Target, a GSKIP domain-containing protein from Candida: MEVQQQIDELTTIYHEYRSFFPKCDLIVTPDASSSSNYILLTTHEGRSIKVSVALRGWYELTTTTQSQNVEKPFETFEALMQSISIDFQNRFGNELSNKLNQLLQQK

Starting nanobody (VHH): QLQLVESGGGLVQAGGSLRLSCTASGSSDYMGWFRQGPGKEREFVAYINVNNGNTYYADSVKGRFTISRDNAKNTLYLQMNSLKSEDTAVYYCAAIFFYLLRFSAVWGKGTRVTVSS

Predicted structure:
Amino acid sequence: MEVQQQIDELTTIYHEYRSFFPKCDLIVTPDASSSSNYILLTTHEGRSIKVSVALRGWYELTTTTQSQNVEKPFETFEALMQSISIDFQNRFGNELSNKLNQLLQQK
Amino acid sequence: QLQLVESGGGLVQAGGSLRLSCTASGSSDYMGWFRQGPGKEREFVAYINVNNGNTYYADSVKGRFTISRDNAKNTLYLQMNSLKSEDTAVYYCAAIFFYLLRFSAVWGKGTRVTVSS
């Protein structure tokens, strides 16, 4: 994955989802490799994580998975966050319900 | 045209169990169950990622309801255990498509679940 493509994807996700978290920061380092770009967020459960994306998918940048030495990527940011945060699950589900109800009323 | 056919609704006593089914004529990003109780807005109950099988539940049903899918039959299930009067609602199957927070869905006509005390 090219670094600019990664930054564009991180930026899109950051702007779309920043309001789901009490803290959410986009970290971009101008002279660095793709491994230096990520979203730093804190969930409402109090968990602070770094998330990033590569050609293989979305993953958490963490040393807590070092026992496996291989992170299992998720196809989407939504799938990753839904696996980590029950609060994210509920917020995403509520957005589903609200938006789909709005579309149903517009029929 | 994607079509959804739900079944399995009915009258059940509190503490009882019921299993809902939904057969889909096509594929989607997610499939899910939503419900609308008397005088309430439609709320999500559970949904499943069609591609990876990961499941997601509302807090109000977690530990009591189980969503699952039979890929060969393209059929979605909702196993509802330990039913409460608050679970009384019309339950809708949905095939869900999304991009970021932009959603679209095809809905079933719903199946009624009534939990008597």

The site was mostly helical. In the starting model, the binder's third hypervariable loop (CDR3) placed L101 and F103 against a patch formed by target E16, Y17, F20, F92, E95, L96 and K99. Binder framework residues, including F34, Y47 and W107, covered a stripe of target leucines: L96, L100 and L104. Numbering is sequential along each chain, with no antibody scheme. All structures and binding effects here came from computation, not experiment.

## Design 1: S104R

With the starting nanobody as the incumbent, S104R sharply lowered predicted affinity. The serine, in CDR3, had no steady target contact, and the arginine variant could not be placed reliably, so the contacts did not explain the loss.

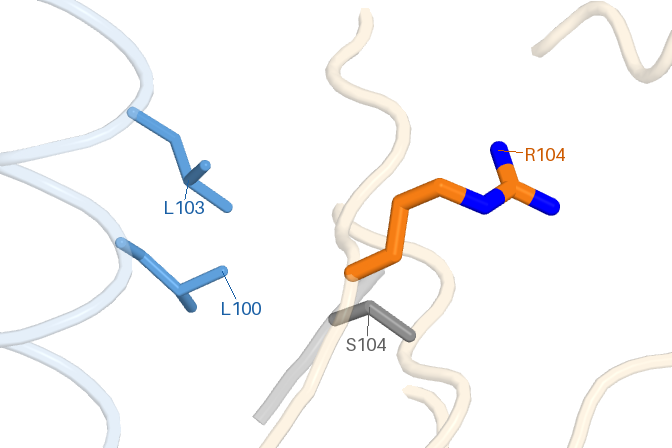
Binder S104R near target L100 and L103, with the old side chain in gray, the new one in orange and target residues in blue. Each close-up shows one of several predicted models, with close polar atoms joined by dashes; the description keeps to bonds found in a majority of the models.

## Design 2: F98Q

F98Q hindered predicted binding. Binder F98, in CDR3, had rested against target E78 and F92, and the glutamine variant had no dependable pose. A polar amide may have been a poor replacement for a ring beside F92.

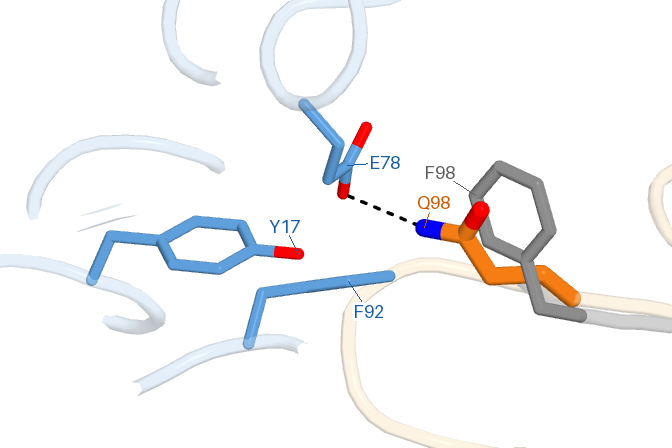
Binder F98Q with target Y17, E78 and F92.

## Design 3: F98L

Under F98L, the modelled interaction was strongly disfavoured. Leucine kept the position nonpolar, but gave no trustworthy complex in which to check the packing on target E78 and F92. Hydrophobicity alone apparently could not stand in for the ring.

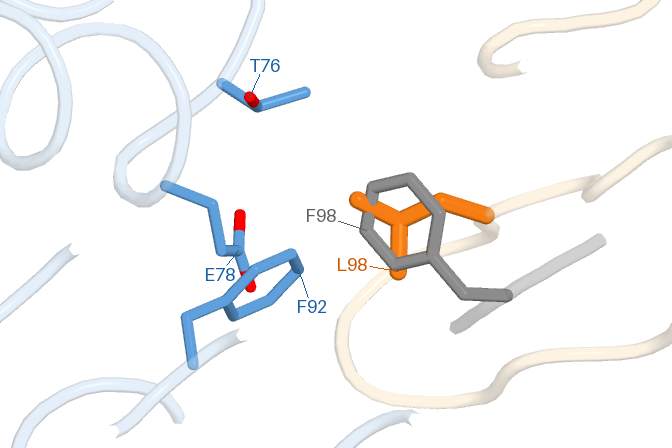
Binder F98L with target T76, E78 and F92.

## Design 4: Y30R, Y56A, F103L

In simulations, the variant with Y30R, Y56A and F103L bound far less favourably than the incumbent. Binder Y30 had hydrogen-bonded to target Q82, Y56 had grazed target Q89, and F103 had lain across target F92, E95, L96 and K99. The new pose was uncertain, and no single substitution could be blamed.

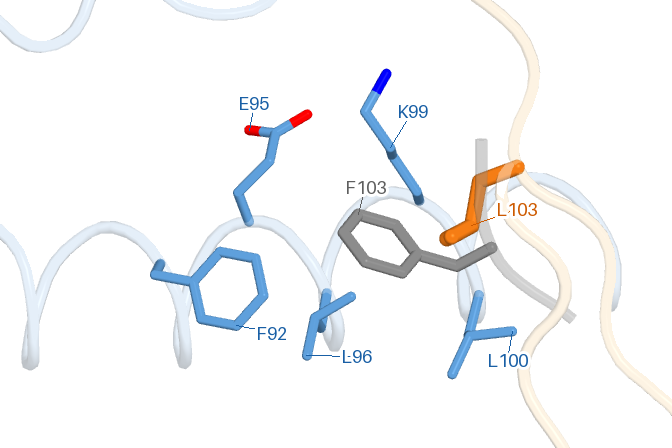
Binder F103L with target F92, E95, L96, K99 and L100.

## Design 5: S104L

Relative to the incumbent, S104L lowered predicted affinity. Like serine, leucine made no lasting target contact. Elsewhere, binder F44 and Y47 gained contacts, but binder L101 lost its backbone hydrogen bond to target E16 and its packing on F92 and E95. The substitution may have unsettled CDR3.

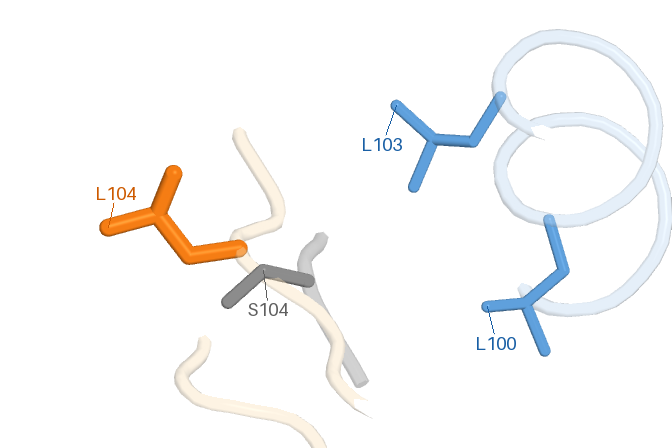
Binder S104L with target L100 and L103.

## Design 6: N51K, F98S, S104R

Together, N51K, F98S and S104R greatly helped predicted binding, and all three were carried forward. In CDR2, where N51 had made no steady contact, K51 formed a salt bridge with E75 on a target loop. Binder S98 gave up the ring's packing on target E78 and F92, R104 only brushed target L100, and binder Y47 gained contact with target G93.

The charge pair suited the acidic loop residue, and a small side chain at 98 may have let CDR3 settle differently, but neither effect was isolated. S104R had been harmful alone, which suggested that its effect depended on the surrounding sequence.

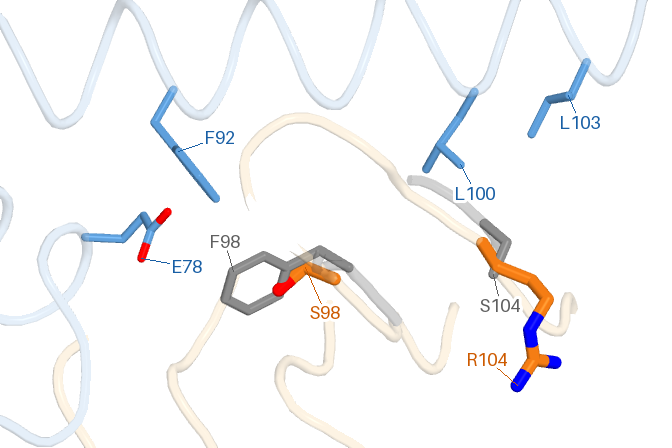
Binder F98S and S104R with target E78, F92, L100 and L103.

## Design 7: L101W

With L101W, the computed interaction was heavily disfavoured. Binder L101 had nestled among target E16, Y17, F20, F92 and E95, its backbone hydrogen-bonded to E16 and K99. No reliable pose emerged with tryptophan, whose double ring was probably too bulky for this pocket.

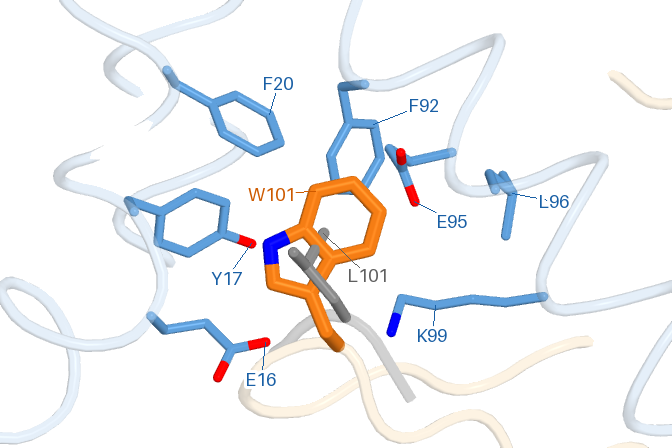
Binder L101W with target E16, Y17, F20, F92, E95 and K99.

## Design 8: T55A

The T55A variant was modelled to bind more favourably than the incumbent, and replaced it. Neither side chain at this CDR2 position steadily touched the target. Binder E41 and F44 gained packing on target N101 and N94, respectively, and binder D59 gained a hydrogen bond to target N90. The benefit seemed indirect, perhaps from a shift in how the framework sat.

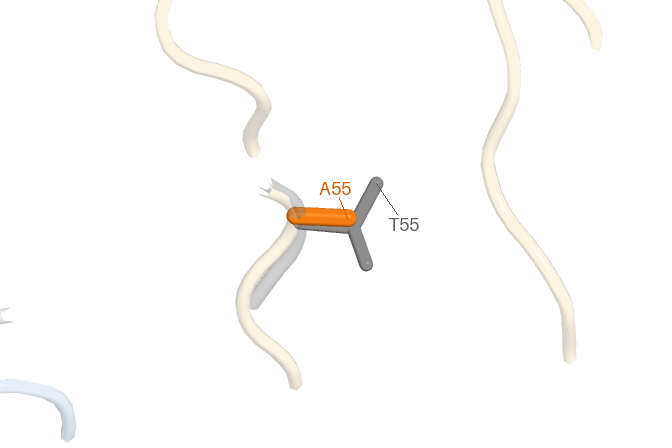
Binder T55A, with no target residue near enough to draw.

## Design 9: R104S

R104S kept predicted affinity at about the incumbent's level. Arginine and serine both only skimmed target L100 and L103, so the long, charged side chain appeared dispensable in this background. The incumbent kept R104.

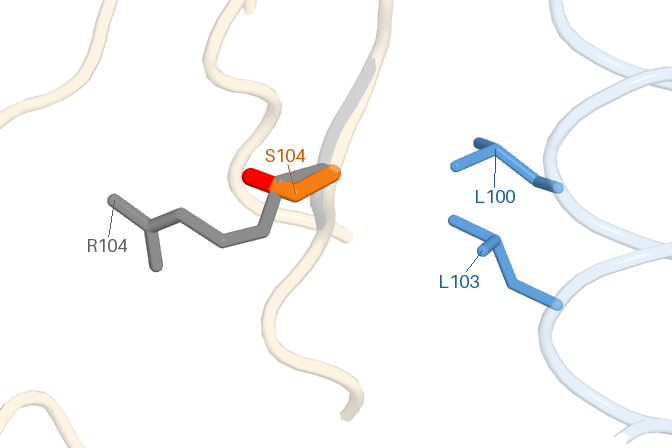
Binder R104S with target L100 and L103.

## Design 10: Y56S

For this binder, Y56S hindered modelled binding. The tyrosine had packed against target Q82 and Q89, whereas serine scarcely reached Q89 and N90. Binder E41 also lost its packing on target N101, as did binder F44 on target G93 and N94. The large ring may have helped seat this whole face.

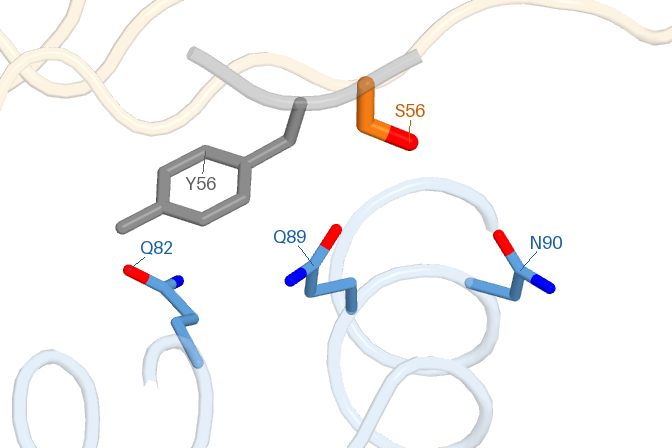
Binder Y56S with target Q82, Q89 and N90.

## Design 11: Y47F, K51R, Y56S

Under Y47F, K51R and Y56S, the predicted interaction was disfavoured. Lacking the hydroxyl, binder F47 lost hydrogen bonds to target Q82 and the Q89 backbone. It still lay on target G93 and L96, but no longer on F92. Binder R51 preserved the salt bridge to target E75, while S56 had no steady contact. Since Y56S had been unfavourable alone, the cost of the other two, if any, was unclear.

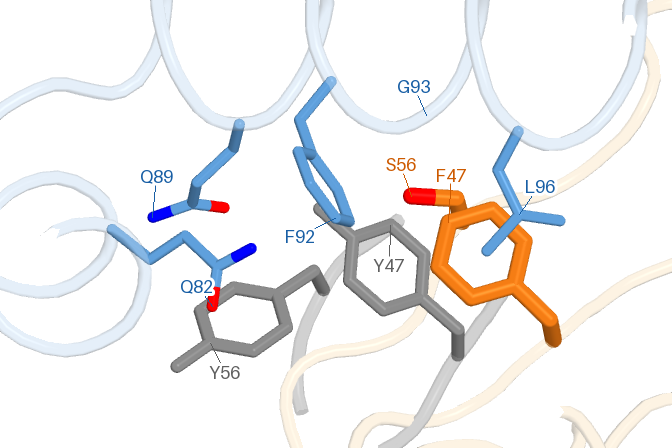
Binder Y47F and Y56S with target Q82, Q89, F92, G93 and L96.

## Design 12: L101A

In the simulated complex, the L101A variant bound much less favourably than the incumbent. Alanine still touched target E16 and Y17, but lost F20, F92, E95 and the backbone hydrogen bonds. Neighbouring binder L100 and F103 also lost contacts. A methyl group was probably too small to fill the pocket and anchor the loop.

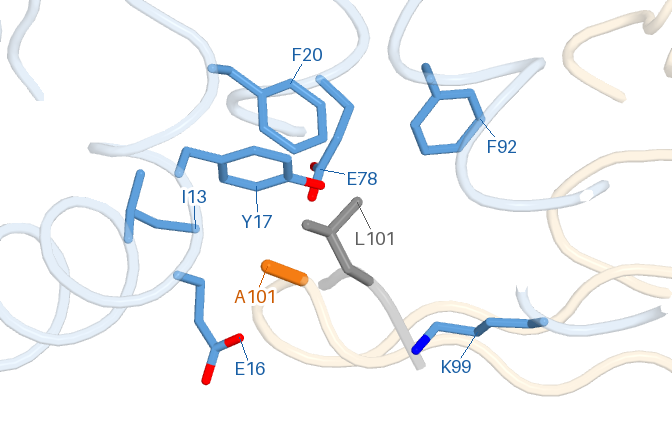
Binder L101A with target residues including E16, Y17, F20, F92 and K99.

## Design 13: K51S

K51S left computed affinity about where it was, and the incumbent kept K51. Serine lost the salt bridge and made only marginal contact with target E75. The charge pair therefore seemed to add little, as often happens when water competes for surface charges.

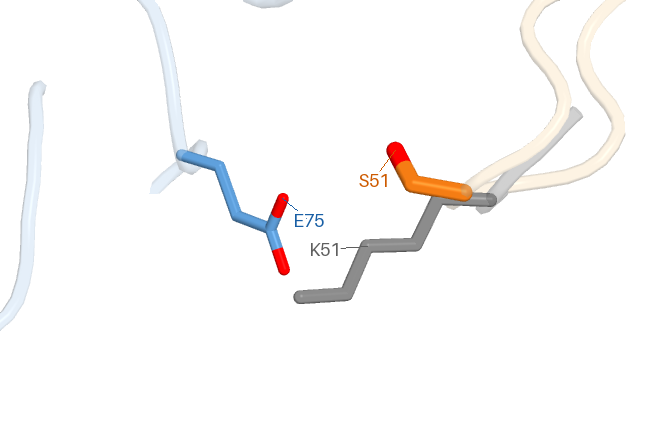
Binder K51S with target E75.

## Design 14: L101T

L101T severely hindered predicted binding. Threonine kept the backbone hydrogen bond to target E16 and added a side-chain one, but lost the packing on target F92 and the bond to K99. Despite some gains elsewhere, binder F103 and A105 came off target L100, and binder W107 came off target L104. A polar contact apparently could not replace leucine's nonpolar reach.

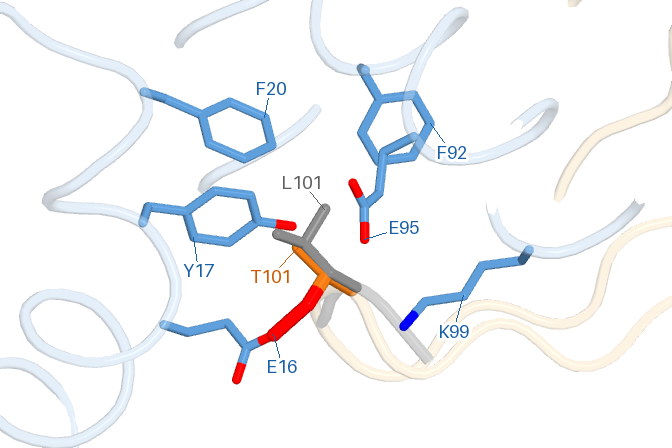
Binder L101T with target E16, Y17, F20, F92, E95 and K99.

## Design 15: Y47F, N49S, I96L

With Y47F, N49S and I96L, the modelled interaction was strongly disfavoured. Binder Y47 had hydrogen-bonded to target Q82 and the Q89 backbone, N49 had lightly touched target A79, and I96 had packed against target L96. The variant's placement was too uncertain to show whether the missing hydroxyl, the shorter side chain at 49 or the altered branching at 96 mattered most.

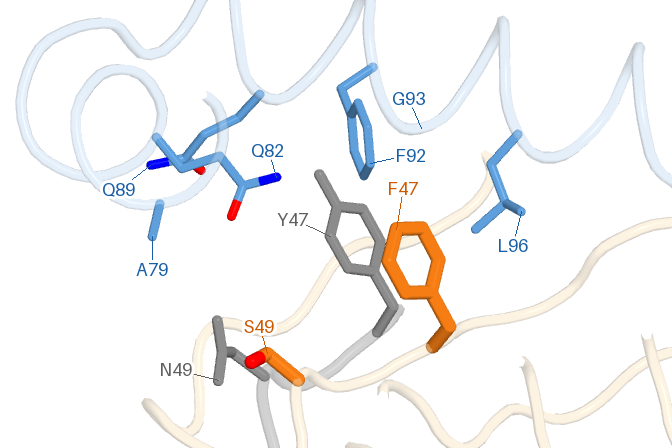
Binder Y47F and N49S with target A79, Q82, Q89, F92, G93 and L96.

## Design 16: N52Y

The N52Y variant was predicted to bind more favourably than the incumbent, and took its place. In CDR2, N52 had hardly reached target A79. Tyrosine packed against target F74 and A79 and hydrogen-bonded to the E75 backbone, so it plausibly suited a spot offering both nonpolar surface and an accessible backbone. Binder Y56 and I96 gained contacts, while E41 and F44 lost some.

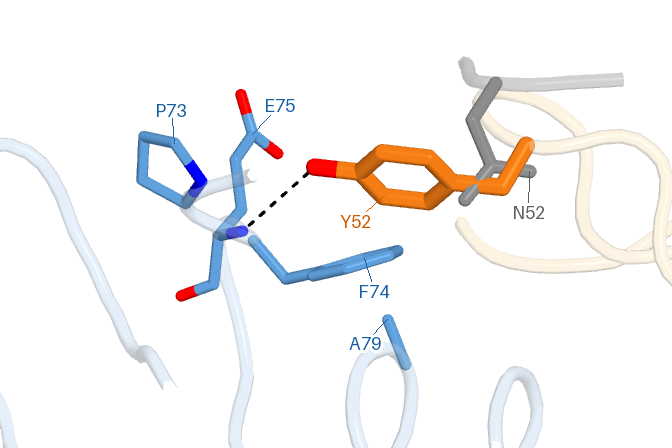
Binder N52Y with target P73, F74, E75 and A79.

## Resulting design

Design 16 was the best overall. It carried N51K, N52Y, T55A, F98S and S104R, had a confidently modelled interface, and was predicted to bind far better than the starting nanobody.

Final sequence: QLQLVESGGGLVQAGGSLRLSCTASGSSDYMGWFRQGPGKEREFVAYINVKYGNAYYADSVKGRFTISRDNAKNTLYLQMNSLKSEDTAVYYCAAIFSYLLRFRAVWGKGTRVTVSS

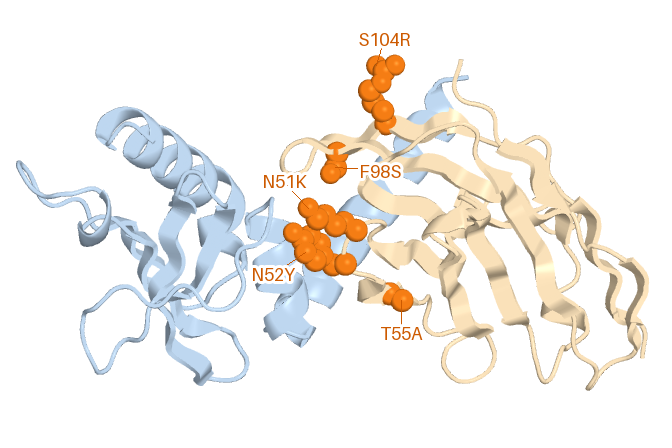
The final complex, with the target in pale blue, the binder in pale orange and side chains that differ from the start as orange spheres.

## What the target wants

The predictions favoured a medium-sized hydrophobic anchor at binder position 101, against target Y17, F20 and F92. Leucine fitted, and the larger, smaller and more polar replacements all fared far worse. Binder F103 lay beside it, and F34, I96, A105 and W107 covered the target's leucine stripe, although none of these was tested alone.

Around that core, the predictions favoured tyrosine at binder 52, against target F74 and A79, and at 56, near target Q89, with alanine preferred over threonine at 55. Binder Y30 and Y47 looked worth keeping, but were changed only in combinations. Serine at 98 likewise succeeded only alongside other substitutions, and positive charge at either 51 or 104 could be removed with little predicted effect.

The changes to avoid were replacing L101, shrinking Y56 to serine and, in the starting sequence, introducing glutamine or leucine at 98, or arginine or leucine at 104, on their own.